A protein surface that mixes exposed nonpolar side chains with charged ones poses a double problem: a partner has to cover the greasy parts without stranding charges away from water. The site here, on an Activator of Hsp90 ATPase homologue 1/2-like C-terminal domain-containing protein from Bacteroidota, is such a surface, and the binder is a 65-residue helical miniprotein. All structures and binding outcomes described here are computed, not measured.

Target sequence: MKPGNLVATVLVGSPLDIVWKNWITPEDIKKWNIPFDNWCCPVVENEVKEGGRFFFRMETKDGREGFDHKGKYDEVIPLQYIKYTQDDGRKSVIEFQQIDRNTIVRESFEPEKLVPDEVQQEFCQSVLQRFKTYVEEKDEIAEQIKSG

Starting binder: MLTEEEIIELIRKAKEENEGGSAREIAEKLVDKLTEDDLRPLMSDGSYPLAYFAEVILEVKRERR

Predicted complex (target, then binder):
């Protein structure tokens, strides 16, 4: 862990291979990587390998505001961690660890200087919580179909 | 229209006045000091956390209309 980084963590009630797939797959990212309910993520390009790039377009549903979240993957070890650098130079590490049938997802990131640390922590934690909810609800639906 | 340095100082002061506060609580310290025109460039030219914060401030402004 790098000094000065902020950390957010979530425990996802799904196995590591399922959590990993949902983290990297563009069609899943479009559904969970939303900062607010009135926003959407209409474009995801995600080349998850060393030297690959990512590009996520975030927009309000009314189309009035939007921004691009983009950068480059510095290192990718499948099912273990992802290191990436955003285009503004800030670095992040995402770590995955399976515990029993669950997966810990931990994100450590360099904070943006203009935004209070508390706000950035809340932001990252809220996105991780949306991811957890998305994966767990998708998993429950799949189990119900098998059981039905 | 405020400069980037002026916006940074306002944000820093709001953080100090609401130490340990939530995004919403910090945004409430800024809502009367930043206009929508001050905030709009933050949502299009800023970082993801900055766009998030700007939207939180805008939500507070809309609720107070």
């Amino acid at each position: 862990m790098k000094p000065g980084n902020l950390v957010a963590t979530v425990l996802v009630g799904s196995p590591l291979d399922i959590v990993w797939k949902n983290w990297i797959t563009p069609e899943d990212i479009k559904k969970w990587n939303i900062p607010f309910d009135n926003w959407c993520c209409p474009v995801v390009e995600n080349e998850v390998k060393e030297g690959g790039r990512f590009f996520f377009r975030m927009e309000t549903k009314d189309g009035r505001e939007g921004f691009d979240h983009k950068g480059k993957y510095d290192e990718v070890i499948p099912l273990q961690y992802i290191k990436y650098t955003q285009d503004d130079g800030r670095k992040s590490v995402i770590e995955f660890q399976q515990i029993d049938r669950n997966t810990i997802v931990r994100e450590s990131f360099e904070p943006e200087k203009l935004v209070p640390d508390e706000v950035q922590q809340e932001f990252c934690q809220s996105v991780l919580q949306r991811f957890k909810t998305y994966v767990e609800e998708k998993d429950e639906i799949a189990e119900q179909i098998k059981s039905g | 229209m405020l400069t980037e340095e002026e916006i940074i100082e306002l944000i820093r002061k709001a953080k100090e006045e609401n130490e340990g506060g939530s995004a919403r609580e910090i945004a409430e310290k800024l809502v009367d000091k930043l206009t929508e025109d001050d905030l709009r460039p933050l949502m299009s030219d800023g970082s993801y956390p900055l766009a998030y914060f700007a939207e939180v401030i805008l939500e507070v402004k809309r609720e107070r209309r």

At the outset, the binder's fourth helix lies across target F36, F67, V119 and F123, while its first helix meets the loop bearing target L114 and P116. Each variant is built on the baseline, the best design so far, and compared with it.

Under A23→E/R40→F, the interface is predicted to become weaker. Binder A23 sits against target V119 with its backbone hydrogen-bonded to target E122, and binder R40 pairs with target E65. The variant cannot be placed reliably, but setting acid beside acid and removing a salt bridge are both plausible costs.

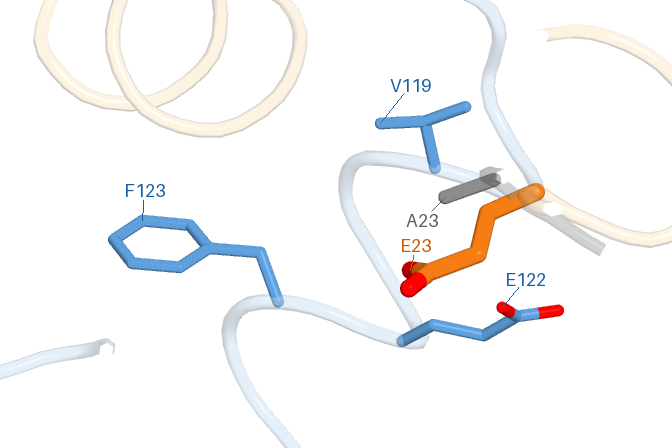
A23→E near target V119, E122 and F123, with the old side chain gray, the new one orange and target residues blue. In every panel, a dashed line is a polar contact in that particular model; some don't hold up in repeat predictions, and the text doesn't count them.

Predicted affinity after S44→F/Y48→H/E59→D is reduced. In the baseline, binder Y48 nestles among target P35, M58, F67 and F123, S44 grazes target E65 and G66, and E59 lies against target F36. No dependable pose emerges, though a polar histidine may suit the greasy surroundings of position 48 poorly.

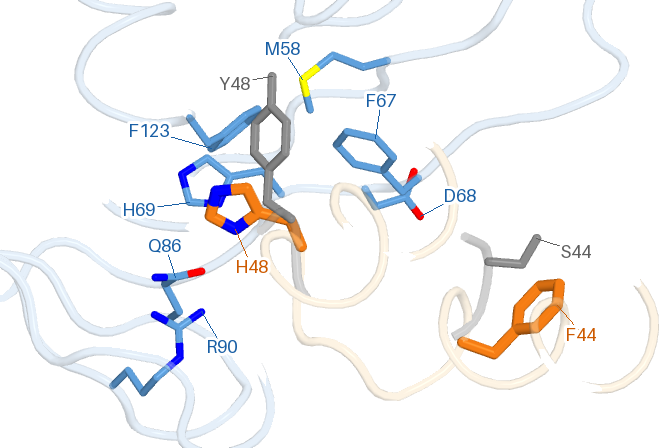
Y48→H and S44→F with target M58, F67, H69 and F123.

For the R40→K/L50→M variant, computed affinity holds about steady. Methionine covers target L114 and V115 as leucine does, while lysine only brushes target E65. The salt bridge from binder position 40 thus appears dispensable here.

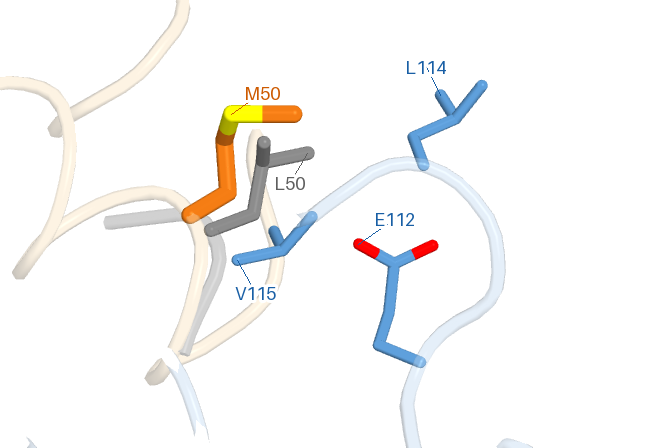
L50→M beside target E112, L114 and V115.

Under L50→R/E59→N, the modelled interface becomes much stronger. Arginine keeps leucine's contacts with target L114 and V115 and adds a salt bridge to target E112, as suits a long hydrocarbon stem with a charged tip. Binder N59 largely withdraws from target F36. The new ion pair is a likely contributor, although the replacements are not tested apart. This variant becomes the baseline.

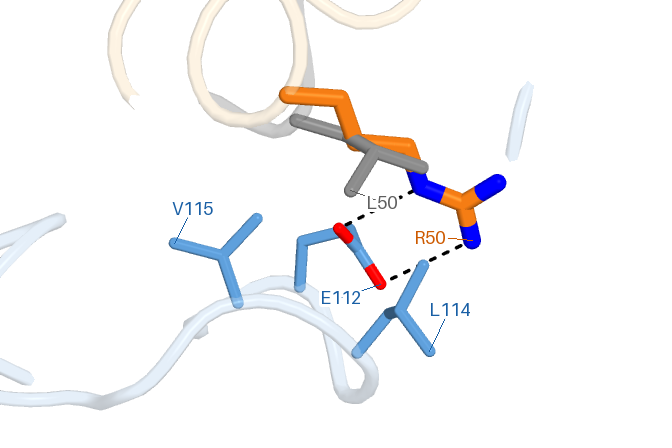
L50→R beside target E112, L114 and V115.

Affinity after E19→A/E55→P is expected to fall sharply. Binder E19 only skims target E118, but E55 rests on target F36 and hydrogen-bonds to target N38 and W39. Proline cannot make those bonds and tends to break a helix from within, which may be why no reliable complex is obtained.

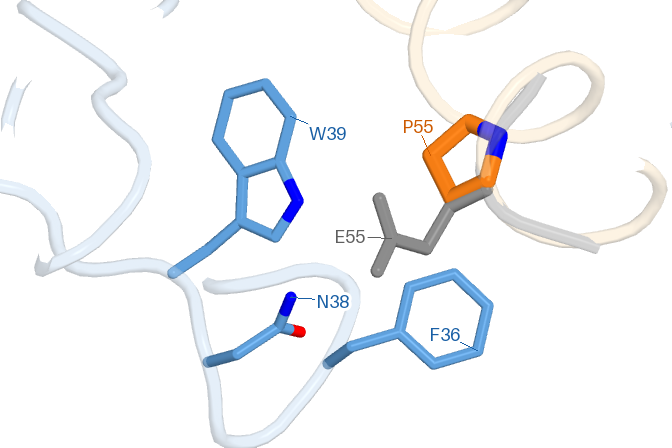
E55→P, laid onto the earlier design's pose, with target F36, N38 and W39.

For the S47→L/Y48→P variant, predicted affinity improves. Leucine reaches target D88, which serine does not. Proline gives up tyrosine's hydrogen bonding to target N33 and its contacts with P35 and M58, yet stays against target F67, H69 and F123. It sits at the start of the fourth helix, where its ring is easily accommodated. Elsewhere, binder E4, I7 and I8 engage target K113 and L114. Both replacements are carried forward.

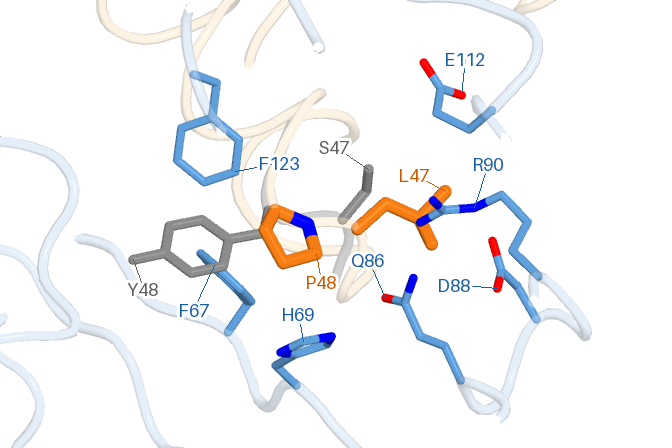
Y48→P and S47→L with target F67, H69, D88 and F123.

Under I8→L/A23→W, the interface is predicted to weaken greatly. Binder L8 keeps target L114 but loses K113. Tryptophan still meets target V119 and hydrogen-bonds to E122, but the backbone bond made by alanine is gone, and binder P48 leaves target F123. The bulky ring may be pushing the partners out of register.

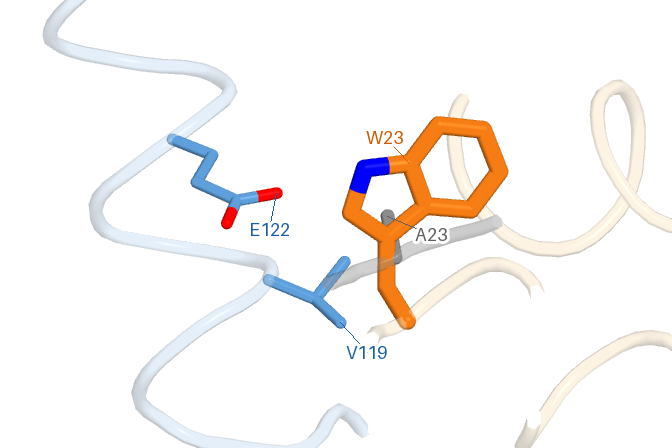
A23→W beside target V119 and E122.

Computed affinity after A23→S/Y52→F is lower. Serine preserves alanine's contacts and adds a hydrogen bond to target E122. Phenylalanine remains against target F36, V119 and F123 but lacks the hydroxyl that tyrosine offers to E122. The new bond apparently fails to offset that loss and a loosening of the binder's first helix.

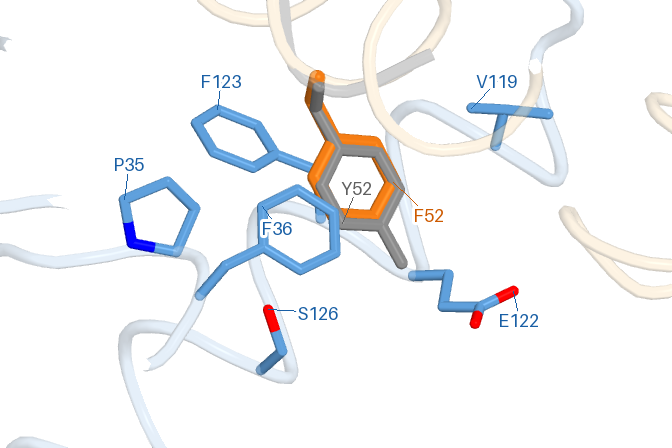
Y52→F with target F36, V119, E122 and F123.

For the I7→V/F53→M variant, modelled affinity declines steeply. The shorter valine no longer holds target L114. Binder F53 spans target V115, P116 and V119, whereas methionine reaches only V119. Both replacements uncover nonpolar surface, and either could account for the decline.

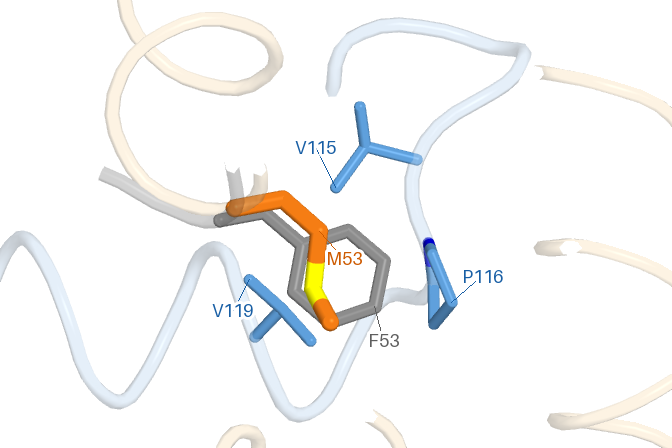
F53→M with target V115, P116 and V119.

Under F53→L/N59→S, the predicted interface is weaker. Leucine, like methionine, retains only target V119, and serine gives up a marginal contact with target F36. Hydrophobicity alone seems insufficient at binder position 53, where a broad ring can bridge the target's loop and helix.

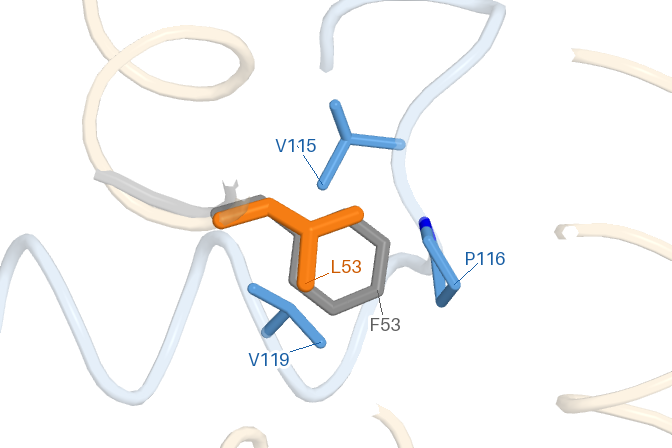
F53→L with target V115, P116 and V119.

Expected affinity after L47→Y/F53→H/E55→Q is much reduced. Tyrosine still meets target D88, and glutamine lies against target F36 and W39 without glutamate's hydrogen bond to N38. Histidine touches the same residues as phenylalanine, but a polar ring may be a poor cover for them. Binder contacts with target K113 and L114 also thin out, and no single cause can be assigned.

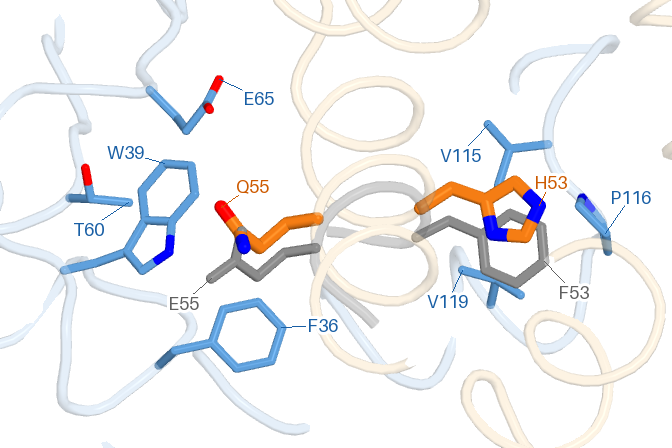
E55→Q and F53→H with target F36, W39, V115, P116 and V119.

For the S44→D/R50→K variant, predicted affinity drops. Aspartate loses serine's faint contact with target G66 and F67. Lysine lies along target E112, L114 and V115 but forms no salt bridge, suggesting that arginine's reach and broad guanidinium group matter beyond charge alone.

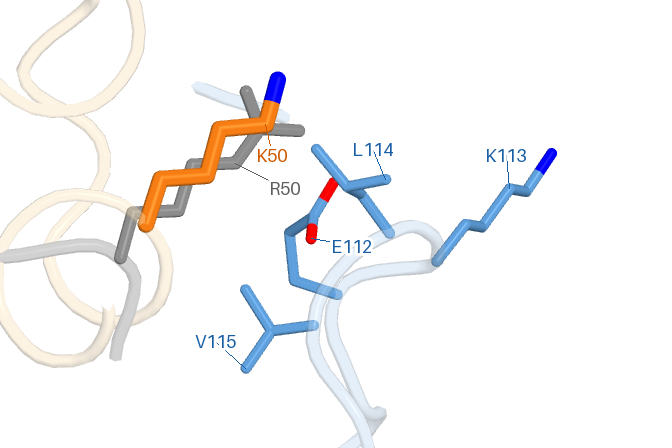
R50→K beside target E112, L114 and V115.

Under L30→I/P49→A/E55→Q, the computed interface becomes stronger. Binder position 30 stays clear of the target. Alanine keeps only target Q120, shedding proline's contacts with E112, V115 and F123. Glutamine, still against target F36, now hydrogen-bonds to both N38 and W39, and binder A51 regains W39. Since Q55 also appears in a much poorer variant, any benefit from it may depend on context. All three replacements enter the baseline.

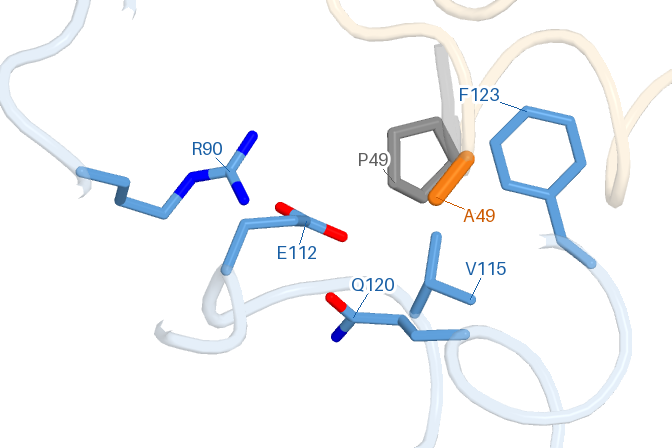
P49→A with target E112, V115, Q120 and F123.

Modelled affinity after I11→L/A23→P is greatly reduced. Binder L11 keeps target L114 but loses P116. Proline touches target E118, V119 and E122, but it has no amide hydrogen, and the backbone bond to E122 disappears. Added contact evidently does not make up for these losses.

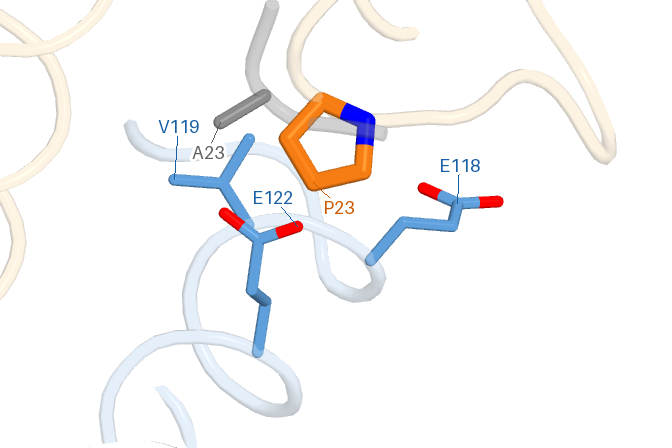
A23→P with target E118, V119 and E122.

For the I11→L/L34→F variant, affinity is predicted to decline. Binder position 34 makes no lasting target contact with either side chain. L11 again misses target P116, and binder E4 and I7 leave target L114. Isoleucine's branching may seat the first helix better, although an effect of F34 on the fold cannot be excluded.

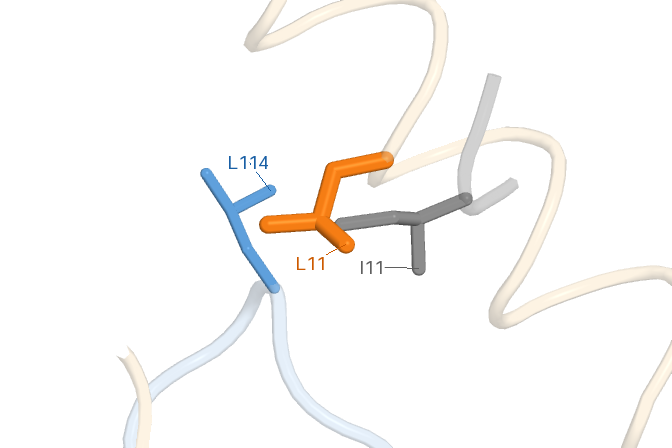
I11→L near target L114, with the old binder laid onto the new pose.

Under A23→P/D32→P, the interface is expected to become far weaker. Proline at 23 again forfeits the backbone bond to target E122. Binder position 32 lies away from the target but within the second helix, which a proline could distort.

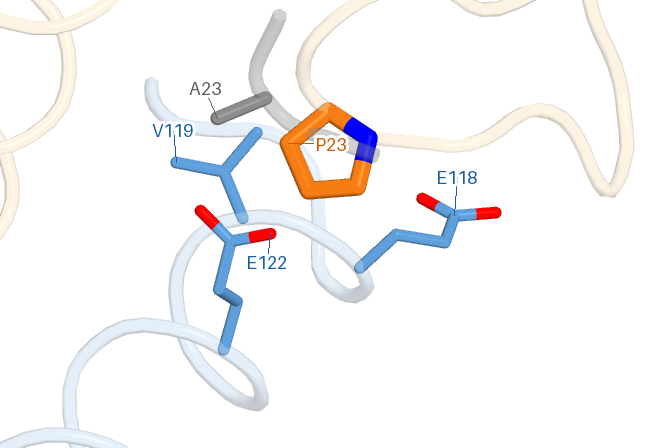
A23→P, from the variant with D32→P, near target E118, V119 and E122.

Predicted affinity after I8→N/I11→L is sharply lower. Both new side chains still touch target L114, but position 8 loses target K113 and position 11 loses target P116. Binder K15 trades its salt bridge with target E118 for one with D117, hinting that the first helix has shifted.

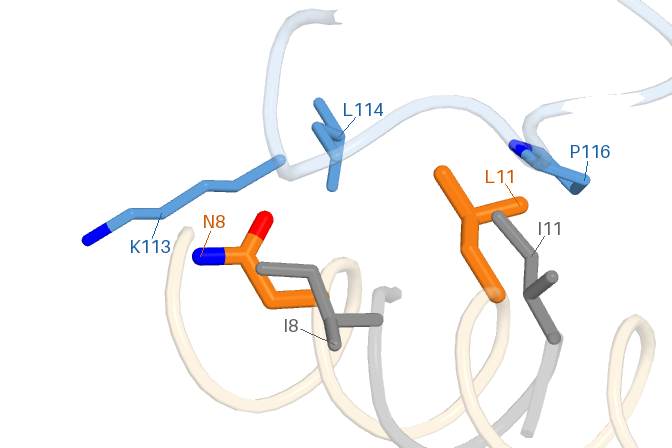
I11→L and I8→N with target K113, L114 and P116.

For the I8→F/P48→M/F53→Y variant, computed affinity is essentially unchanged. Binder F8 keeps target L114 but not K113. Methionine retains proline's partners and adds target M58, while tyrosine spans target V115, P116 and V119 as phenylalanine does. These hydrophobic or aromatic alternatives seem tolerated, though gains and losses may cancel, and the baseline stands.

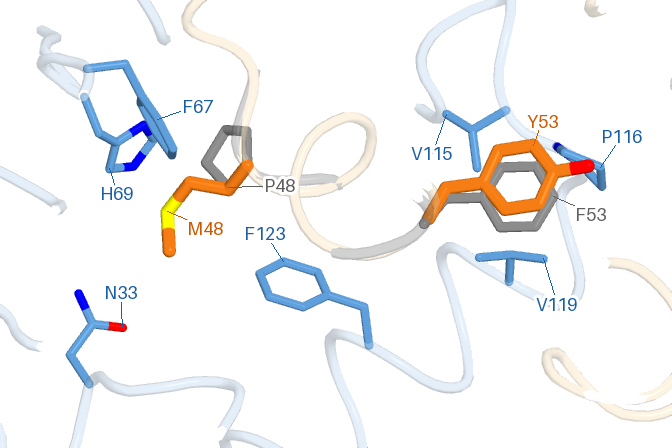
P48→M and F53→Y with target F67, H69, V115, P116, V119 and F123.

Under I8→N/G21→Y/S22→P, the modelled interface weakens. The binder's loop positions 21 and 22 hardly reach the target before or after. Asparagine again loses target K113, and neighboring residues of the first helix slip off target L114 and P116. A polar amide is probably a poor partner for L114, though the loop replacements may share the cost.

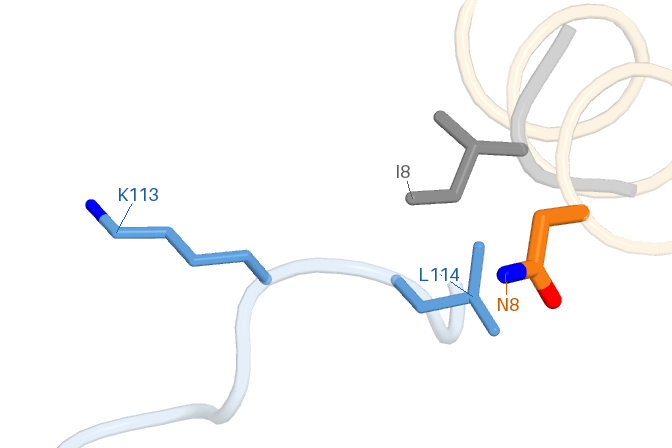
I8→N beside target K113 and L114.

The best design overall is the baseline carrying L30→I/S47→L/Y48→P/P49→A/L50→R/E55→Q/E59→N. It is predicted to bind far better than the starting binder, and its interface is modelled with confidence.

Final binder: MLTEEEIIELIRKAKEENEGGSAREIAEKIVDKLTEDDLRPLMSDGLPARAYFAQVILNVKRERR

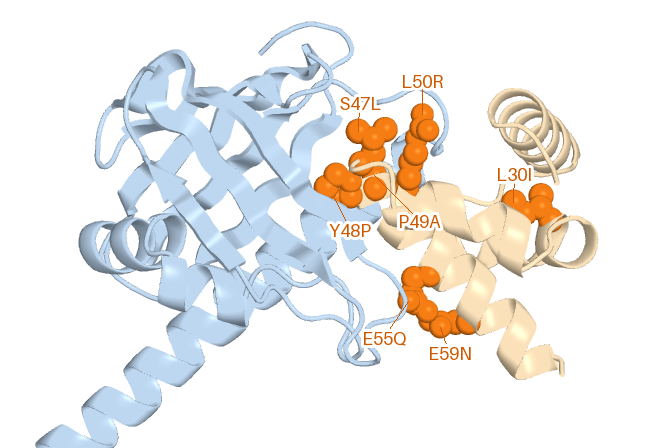
The whole final complex, with the target pale blue, the binder pale orange and side chains that differ from the start as orange spheres.

The predictions favor a binder that covers this target's nonpolar patches and supplies polar partners at their edges, although every lesson rests on replacements made in groups. The fourth helix carries most of the interface. It favors proline or methionine at 48 against target F67 and F123, arginine at 50 for target E112, tyrosine at 52 for target F36 and E122, and phenylalanine or tyrosine at 53 over target V115, P116 and V119. Leucine at 47, alanine at 49 and a hydrogen-bonding glutamine at 55 accompany the best result.

On the first helix, the predictions favor isoleucine at 7 and 11 and a hydrophobic residue such as isoleucine at 8, gathered around target L114. At 23 they favor alanine, with its backbone free to bond to target E122. They argue against bulk, acid or proline at 23, proline within a helix, lysine at 50, an aliphatic or histidine side chain at 53, and leucine at 11.